The target is a SinR family protein from the Rhizobium/Agrobacterium group.

Target sequence: MTKYFSIATEGMTAAEEKTLAEAWRSYGWWHGIANFWLLRDHTEKMTAASIRDTIRSVAPTARVMVLDVEPATWAGSSLNQANREWLKSYWPPEGK

Starting minibinder sequence: MSEVERLGKLLLKAIKRLPGVSPEMFEIPFLVKESGTEEMLKEAFAFVNAVLQGDKEEAKKIAEKLMKLAEEYEKEKKASQ

Folding the sequences together gives this model.
């Protein structure tokens, strides 16, 4: 069963964010809001701890919170088309 | 239409829509998950991410690699009949 994560960060530089996105290039990731990421793990191998560790290795001084979640519904405001289409397609299993 | 042809049409449509977004692009990883290899699936997600980042040249490179993998895989399936 696909795993879903909600991630809050604080204190990452733009270069660190670029590096993090590259580390996740083979997954579905979302960063449509500053300091907030969503991650979709189709491999089912990631954990909240392993994701925290990946972020820590990229951005050792940043504050991080990772939640392993079971999405029910979502709502967004002022999102661009790319961000909305990603959410419709990858988050959650049912978009109601 | 063959699975390889369908994949090619989806990839091309996504690239041609840049800087806009083709909603059908998000189906590419699911299509590959059903009918391809794990290596292909990694490239499928990488393709979507490159498009969302607006990196047209990277998206083209990944699409070429993905199509080569898909064509090779199709040949291997036929050879094992």
């Amino acid at each position: 069963m696909t795993k879903y994560f909600s991630i809050a960060t604080e204190g990452m530089t733009a270069a660190e964010e670029k590096t993090l996105a590259e580390a996740w290039r083979s997954y579905g990731w979302w960063h449509g809001i500053a300091n907030f990421w969503l991650l979709r793990d189709h491999t089912e191998k990631m954990t909240a701890a392993s994701i925290r560790d990946t972020i820590r290795s990229v951005a050792p001084t940043a504050r991080v919170m990772v939640l392993d979640v079971e999405p029910a519904t979502w709502a967004g405001s002022s999102l661009n088309q790319a961000n909305r289409e990603w959410l419709k397609s990858y988050w959650p299993p049912e978009g109601k | 239409m063959s699975e390889v042809e369908r994949l090619g049409k989806l990839l091309l449509k996504a690239i041609k829509r840049l800087p806009g977004v083709s909603p059908e692009m998000f189906e590419i990883p699911f299509l590959v998950k059903e009918s391809g290899t794990e290596e292909m699936l990694k490239e499928a997600f990488a393709f979507v991410n490159a498009v969302l980042q607006g990196d047209k040249e990277e998206a083209k490179k990944i699409a070429e690699k993905l199509m080569k993998l898909a064509e090779e895989y199709e040949k291997e399936k036929k050879a094992s009949q």

All structures here are computed, so read every effect on binding as a prediction rather than a measurement.

Will F26→Q let the binder engage the target more strongly than the starting design does? No, it is predicted to bind far less strongly. F26, in the binder's second helix, rests against the target's E85, W86, S89 and Y90. With glutamine there, the model cannot place the binder reliably. A flexible, polar amide is probably a poor substitute for a flat hydrophobic ring beside the target's aromatic side chains. The starting design remains the running best.

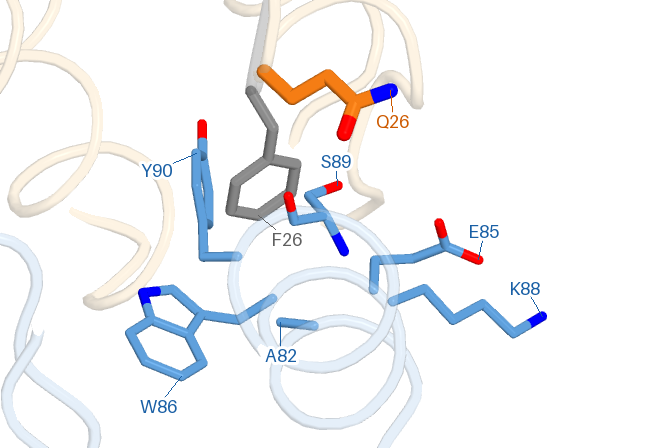
F26→Q with target residues E85, W86, S89 and Y90; in the close-ups, the old side chain is gray, the new one orange and the target's residues blue. The close-ups each come from a single predicted structure, whose polar contacts are dashed; the text counts only contacts that most of the models share.

Is the S35→N variant a poorer binder of the target than the running best? No, it is predicted to be about equivalent. Neither serine nor asparagine at this position in the second helix keeps a lasting contact with the target, which may explain why one small polar residue can replace the other. Elsewhere, the binder's V21 settles against the target's Q81, without evident benefit. The change is not kept.

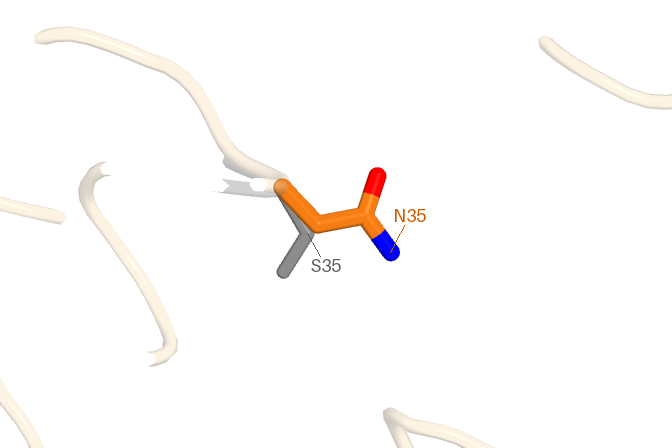
S35→N, with no target residue near enough to be drawn.

Determine whether binding rises after K42→G. Yes, predicted binding rises sharply. In the binder's third helix, K42 lies against the target's S26, which glycine only grazes. Other contacts rearrange: the binder's E43 forms a salt bridge with the target's R25, its F45 reaches the target's R40, and its F26 gains a backbone hydrogen bond to the target's Y90. Meanwhile, the binder's V21 loses its backbone hydrogen bond to the target's Q81, and its P23 eases away from the target's E85.

Glycine usually makes a helix less stable, but here removing a long side chain may let the helix seat better. This variant becomes the running best.

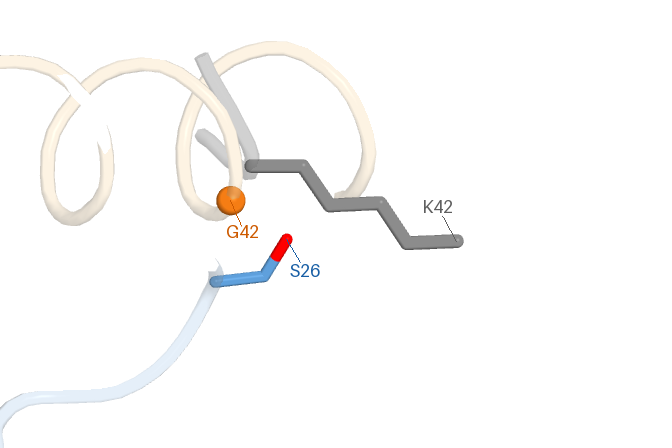
K42→G beside the target's S26.

True or false: the V48→L variant binds the target less tightly than the running best does. True, it is predicted to bind less tightly. Leucine at this third-helix position presses against the target's Y90, which valine only brushes, and the binder's P29 reaches Y90 too. However, the binder's F45 loses the target's R40 and Y90, and its F30 also loses R40. The longer side chain seems to crowd out more useful contacts, and V48 stays.

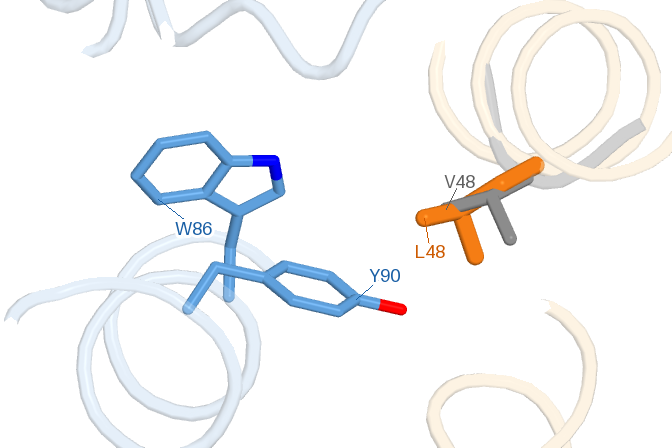
V48→L with the target's W86 and Y90.

Could you tell me whether the G42→E variant loses or gains affinity relative to the running best? It loses a great deal of predicted affinity. Glutamate leans on the target's S26, as lysine did, and the binder's F45 again loses touch with the target's R40. Since long side chains of either charge fare much worse than glycine, bulk is the likelier problem. G42 is retained.

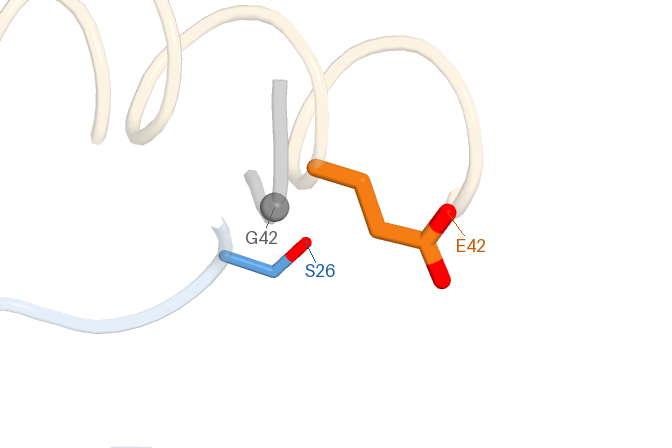
G42→E beside the target's S26.

Which better describes the F45→L variant: a stronger binder than the running best, or a weaker one? A much weaker one, according to the prediction. F45, in the third helix, spans the target's S26, Y27, G28, R40, H42 and Y90. Leucine keeps S26, Y27 and H42 but misses G28, R40 and Y90. The binder's F30 also loses the target's R40, although its P23 regains the target's E85. Hydrophobicity alone appears insufficient at a site that can accommodate a broad ring. F45 stays.

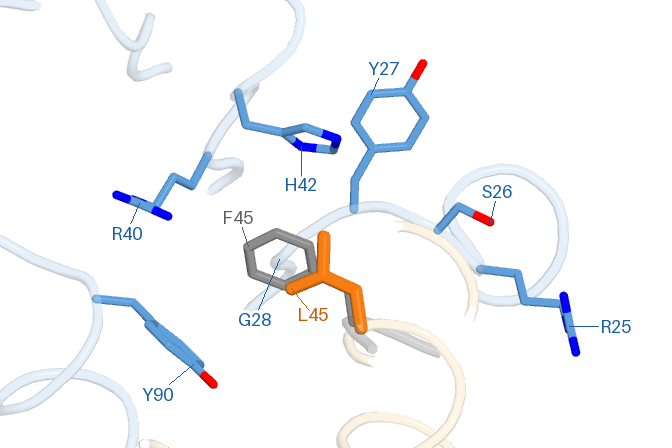
F45→L among the target's R25, S26, Y27, G28, R40, H42 and Y90.

Will K33→Q + L41→F + E43→D + L52→A let the binder engage the target more strongly? No, the expected binding is far weaker. In the second helix, Q33 gives up lysine's faint touch on the target's T2. In the third, F41 still meets the target's H42, D43 preserves the salt bridge to its R25, and A52 sits against its W86, where leucine only skimmed A82 and W86.

The binder's V21, P23 and P29 gain contacts, but its F26, F30 and F45 lose the target's S89, R40 and S26, respectively. Poorer seating of these rings could explain the drop, though no single change can be blamed. None is kept.

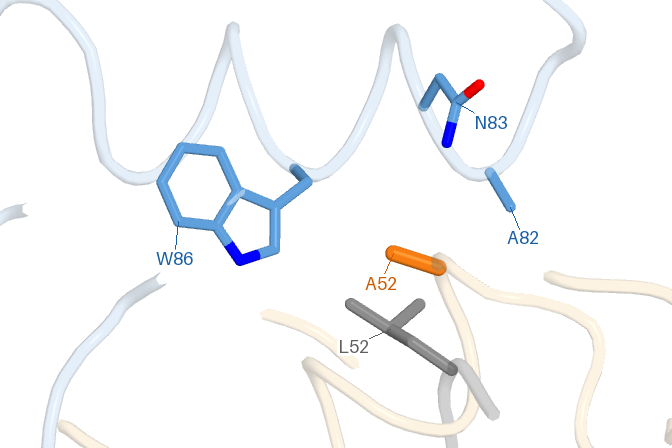
L52→A with the target's A82, N83 and W86.

Is the F30→W + E38→D + G42→A + Q53→E variant a poorer binder than the running best? Yes, it is modelled as a poorer binder. W30, in the second helix, keeps phenylalanine's contacts with the target's R40 and Y90 and adds a hydrogen bond to the backbone of its S89. In the third helix, D38 loses a slight contact with the target's T43, A42 still grazes its S26, and E53 stays against its W29. The binder's K33 now lies close to the target's R40, and repulsion between these positive charges may contribute, but this trial cannot separate the causes. The running best stands.

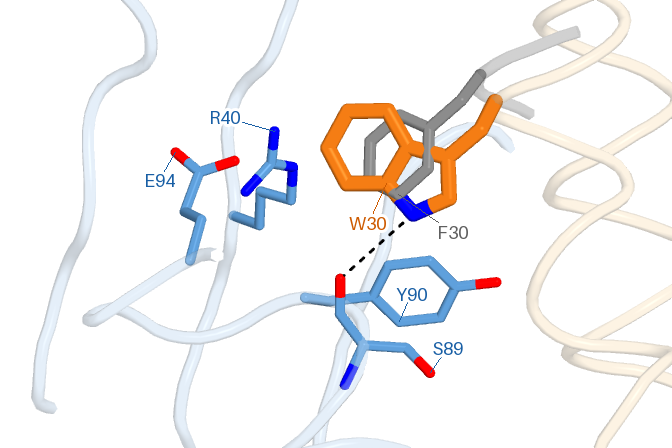
F30→W with the target's R40, S89, Y90 and E94.

Determine whether binding rises after V21→M + P23→N + F26→L + A46→R. No, predicted binding falls steeply, and the model finds no dependable placement for the binder. In the running best, the loop residue V21 touches the target's A82, P23 in the second helix brushes its E85, and F26 covers its W86 and Y90. A46, in the third helix, nestles against the target's R25 and shares a backbone hydrogen bond with it. Losing the F26 ring is a plausible cause, as is placing one arginine beside another, but neither is tested alone here. All these changes are dropped.

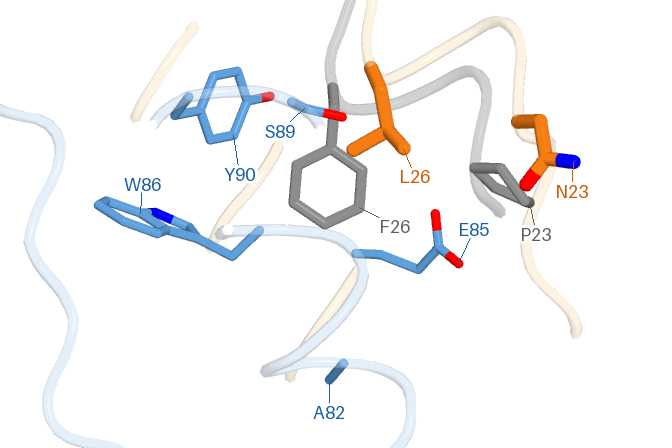
F26→L and P23→N with the target's A82, E85, W86, S89 and Y90.

True or false: the L31→S + T37→S + F45→W + L52→M variant binds the target less tightly than the running best does. False; it is predicted to bind more tightly. Positions 31, in the second helix, and 37, in a loop, make no sustained contact with the target before or after. W45 covers the target's S26, Y27, G28, R40 and Y90, giving up H42. M52 lies against the target's A82, N83 and W86, where leucine made only glancing contact. The binder's V21 and P23 also settle on the target's Q81 and E85, while its F30 leaves R40.

A larger ring and a flexible methionine may fill the surface better, but the credit belongs to the set. All four changes carry forward into the new running best.

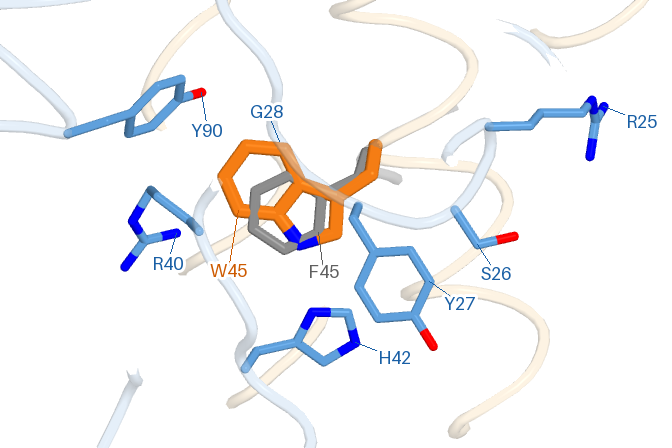
F45→W among the target's R25, S26, Y27, G28, R40, H42 and Y90.

Does the W45→Q variant lose or gain affinity relative to the running best? Its computed affinity drops substantially. Glutamine keeps the target's S26 and Y27 and forms a hydrogen bond to its Y90, but no longer covers G28, R40 or Y90 as the ring did. The binder's F26 loses its backbone hydrogen bond to Y90, its M52 leaves the target's N83, and its V21 trades close packing for a backbone hydrogen bond with the target's Q81. The new polar bonds apparently cannot replace a broad aromatic face, so W45 stays.

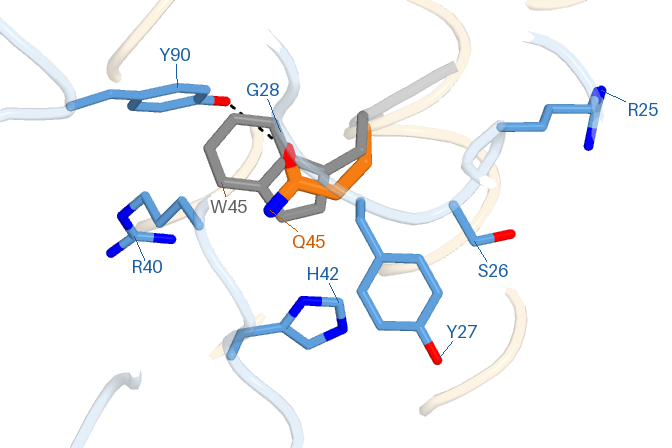
W45→Q among the target's R25, S26, Y27, G28, R40, H42 and Y90.

Which better describes the G42→A variant: a stronger binder than the running best, or a weaker one? Neither; its predicted binding is about equivalent. Alanine, like glycine, only skims the target's R25 and S26, and the binder's F30 regains the target's R40. There seems to be room for a methyl group, which fits the idea that this position needs to be small. The running best keeps G42.

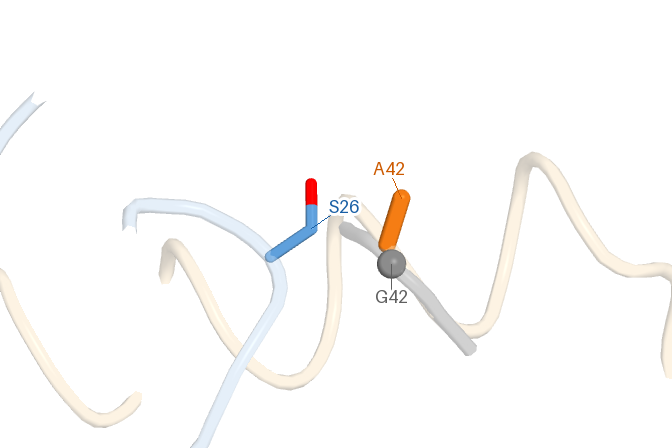
G42→A beside the target's S26.

Will E38→G let the binder engage the target more strongly? No, it is expected to bind about as strongly. E38, early in the third helix, has only a marginal contact with the target's T43, which glycine loses, while the binder's F30 picks up the target's E94. The glutamate appears to contribute little to the interface. The change is not adopted.

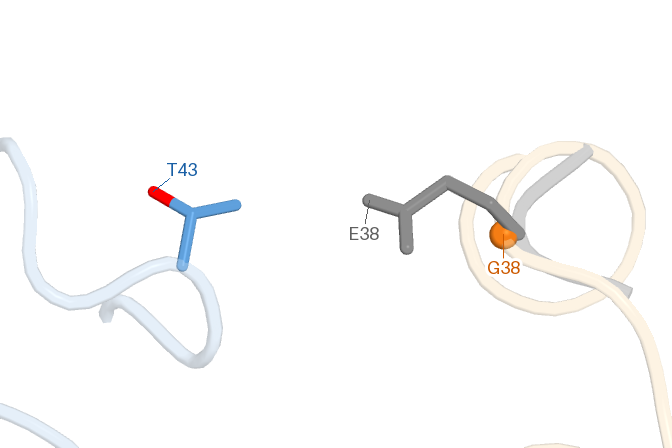
E38→G beside the target's T43.

Is the V21→H + F30→L + K33→T + W45→Y variant a poorer binder than the running best? Yes, the prediction makes it poorer. H21 keeps the target's A82, loses its Q81 and forms a hydrogen bond to its E85. L30 still meets the target's Y90, and T33 loses a faint contact with its T2. Y45 retains most of tryptophan's contacts, adds the target's H42 and forms a hydrogen bond to its R40, but lets go of Y90. That loss may matter, although the accompanying changes prevent a verdict on tyrosine itself. None carries forward.

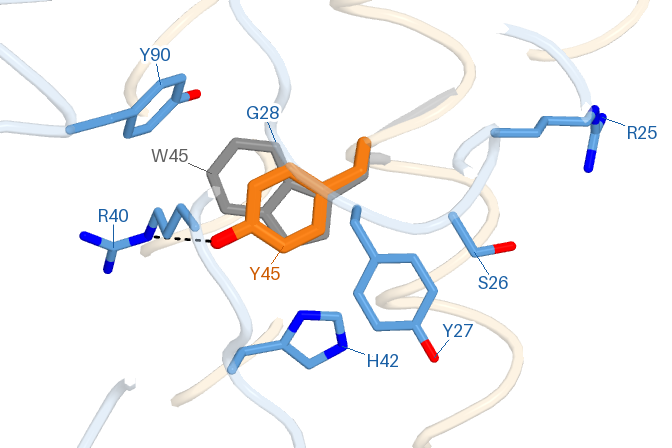
W45→Y among the target's R25, S26, Y27, G28, R40, H42 and Y90.

Determine whether binding rises after E58→D. No, predicted binding stays about flat. E58, in the fourth helix, forms a salt bridge with the target's R25 in the starting design, but only brushes it in the running best, where the binder's E43 fills that role. The shorter aspartate loses even this touch, apparently at little cost. E58 stays.

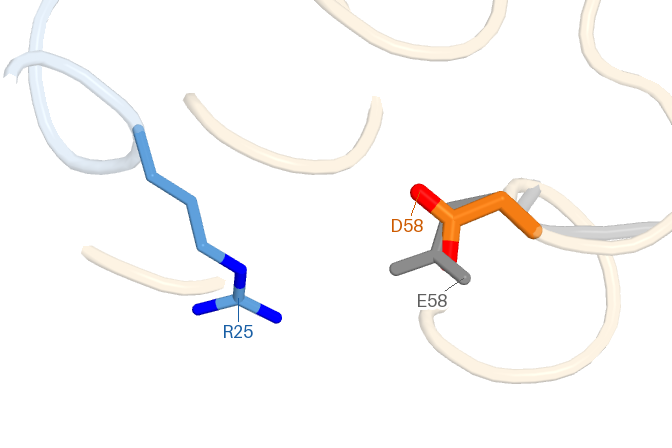
E58→D beside the target's R25.

True or false: the V21→L + P23→I + G42→D + E43→D variant binds the target less tightly than the running best does. True, it is predicted to bind far less tightly, and its position on the target is uncertain. The changes alter the binder's contacts with the target's Q81, A82 and E85, enlarge position 42, and shorten the acid that pairs with the target's R25. Crowding by D42 would agree with the lysine and glutamate results, but the other changes may share the blame. The set is rejected.

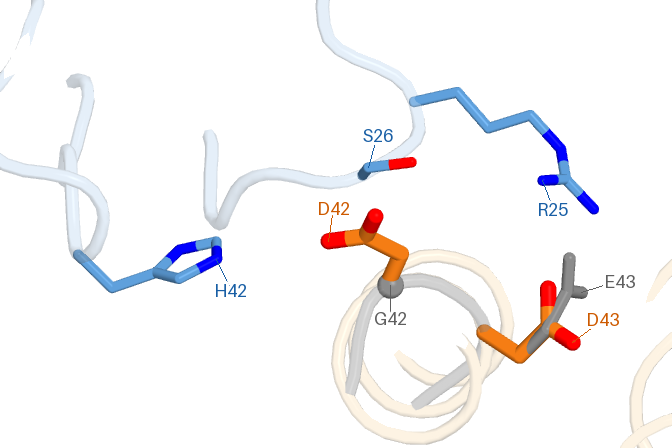
G42→D and E43→D with the target's R25, S26 and H42, the variant overlaid on the earlier design's pose.

Can you tell whether the F26→S + E43→M + A46→M + V48→T variant loses or gains affinity relative to the running best? It loses much of its predicted affinity, and no trustworthy bound arrangement emerges. Serine removes the ring that covers the target's W86 and Y90, and threonine adds polarity beside the same residues. M43 cannot form a salt bridge with the target's R25, and M46 adds bulk next to it. Any of these could hurt, although F26→Q shows that replacing the ring can suffice. The running best is unchanged.

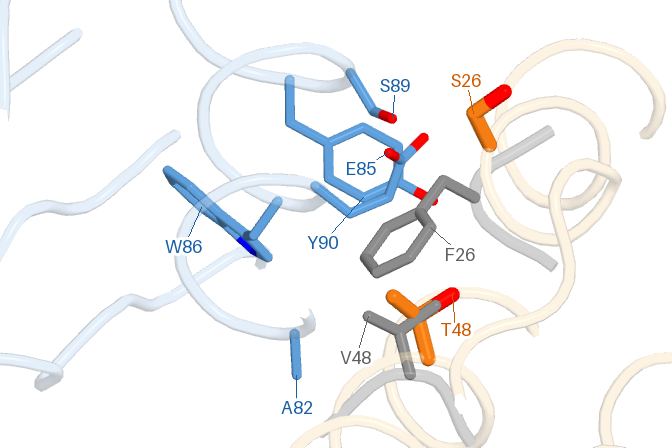
F26→S and V48→T with the target's A82, E85, W86, S89 and Y90.

The best design overall carries L31→S + T37→S + K42→G + F45→W + L52→M. It is predicted to bind far better than the starting design, with a confidently modelled interface.

Final sequence: MSEVERLGKLLLKAIKRLPGVSPEMFEIPFSVKESGSEEMLGEAWAFVNAVMQGDKEEAKKIAEKLMKLAEEYEKEKKASQ

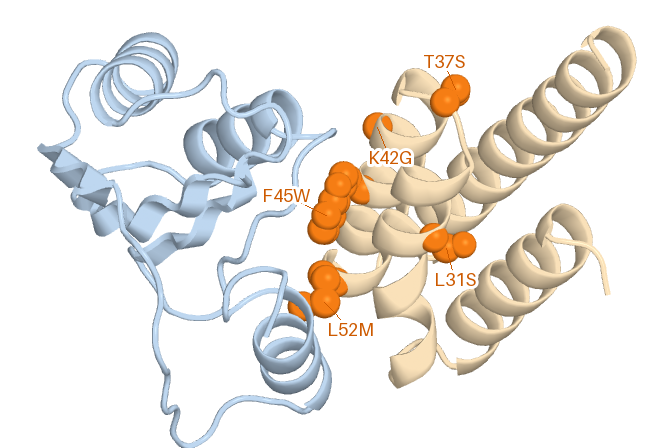
The final complex, with the target pale blue, the binder pale orange and the side chains that differ from the start shown as orange spheres.

The predictions favor a binder with two aromatic anchors: phenylalanine at 26, against the target's E85, W86, S89 and Y90, and tryptophan or phenylalanine at 45, across the target's S26, Y27, G28, R40 and Y90. They also favor glycine or alanine at binder position 42, and valine over leucine at 48. Methionine at 52 fits against the target's A82, N83 and W86, though its benefit is seen only in combination.

Around these, the favored design pairs its E43 with the target's R25, and uses its A46 backbone and N49 to hydrogen-bond to the target's backbone at R25 and Y27. Its V21, P23, F30, L41 and Q53 supply further packing, with their individual worth untested, while positions 35, 38 and 58 tolerate the changes tried. The predictions argue against replacing either anchor with a polar or aliphatic side chain, and against adding bulk at 42 or 48, where a closer local contact appears to cost more useful ones nearby.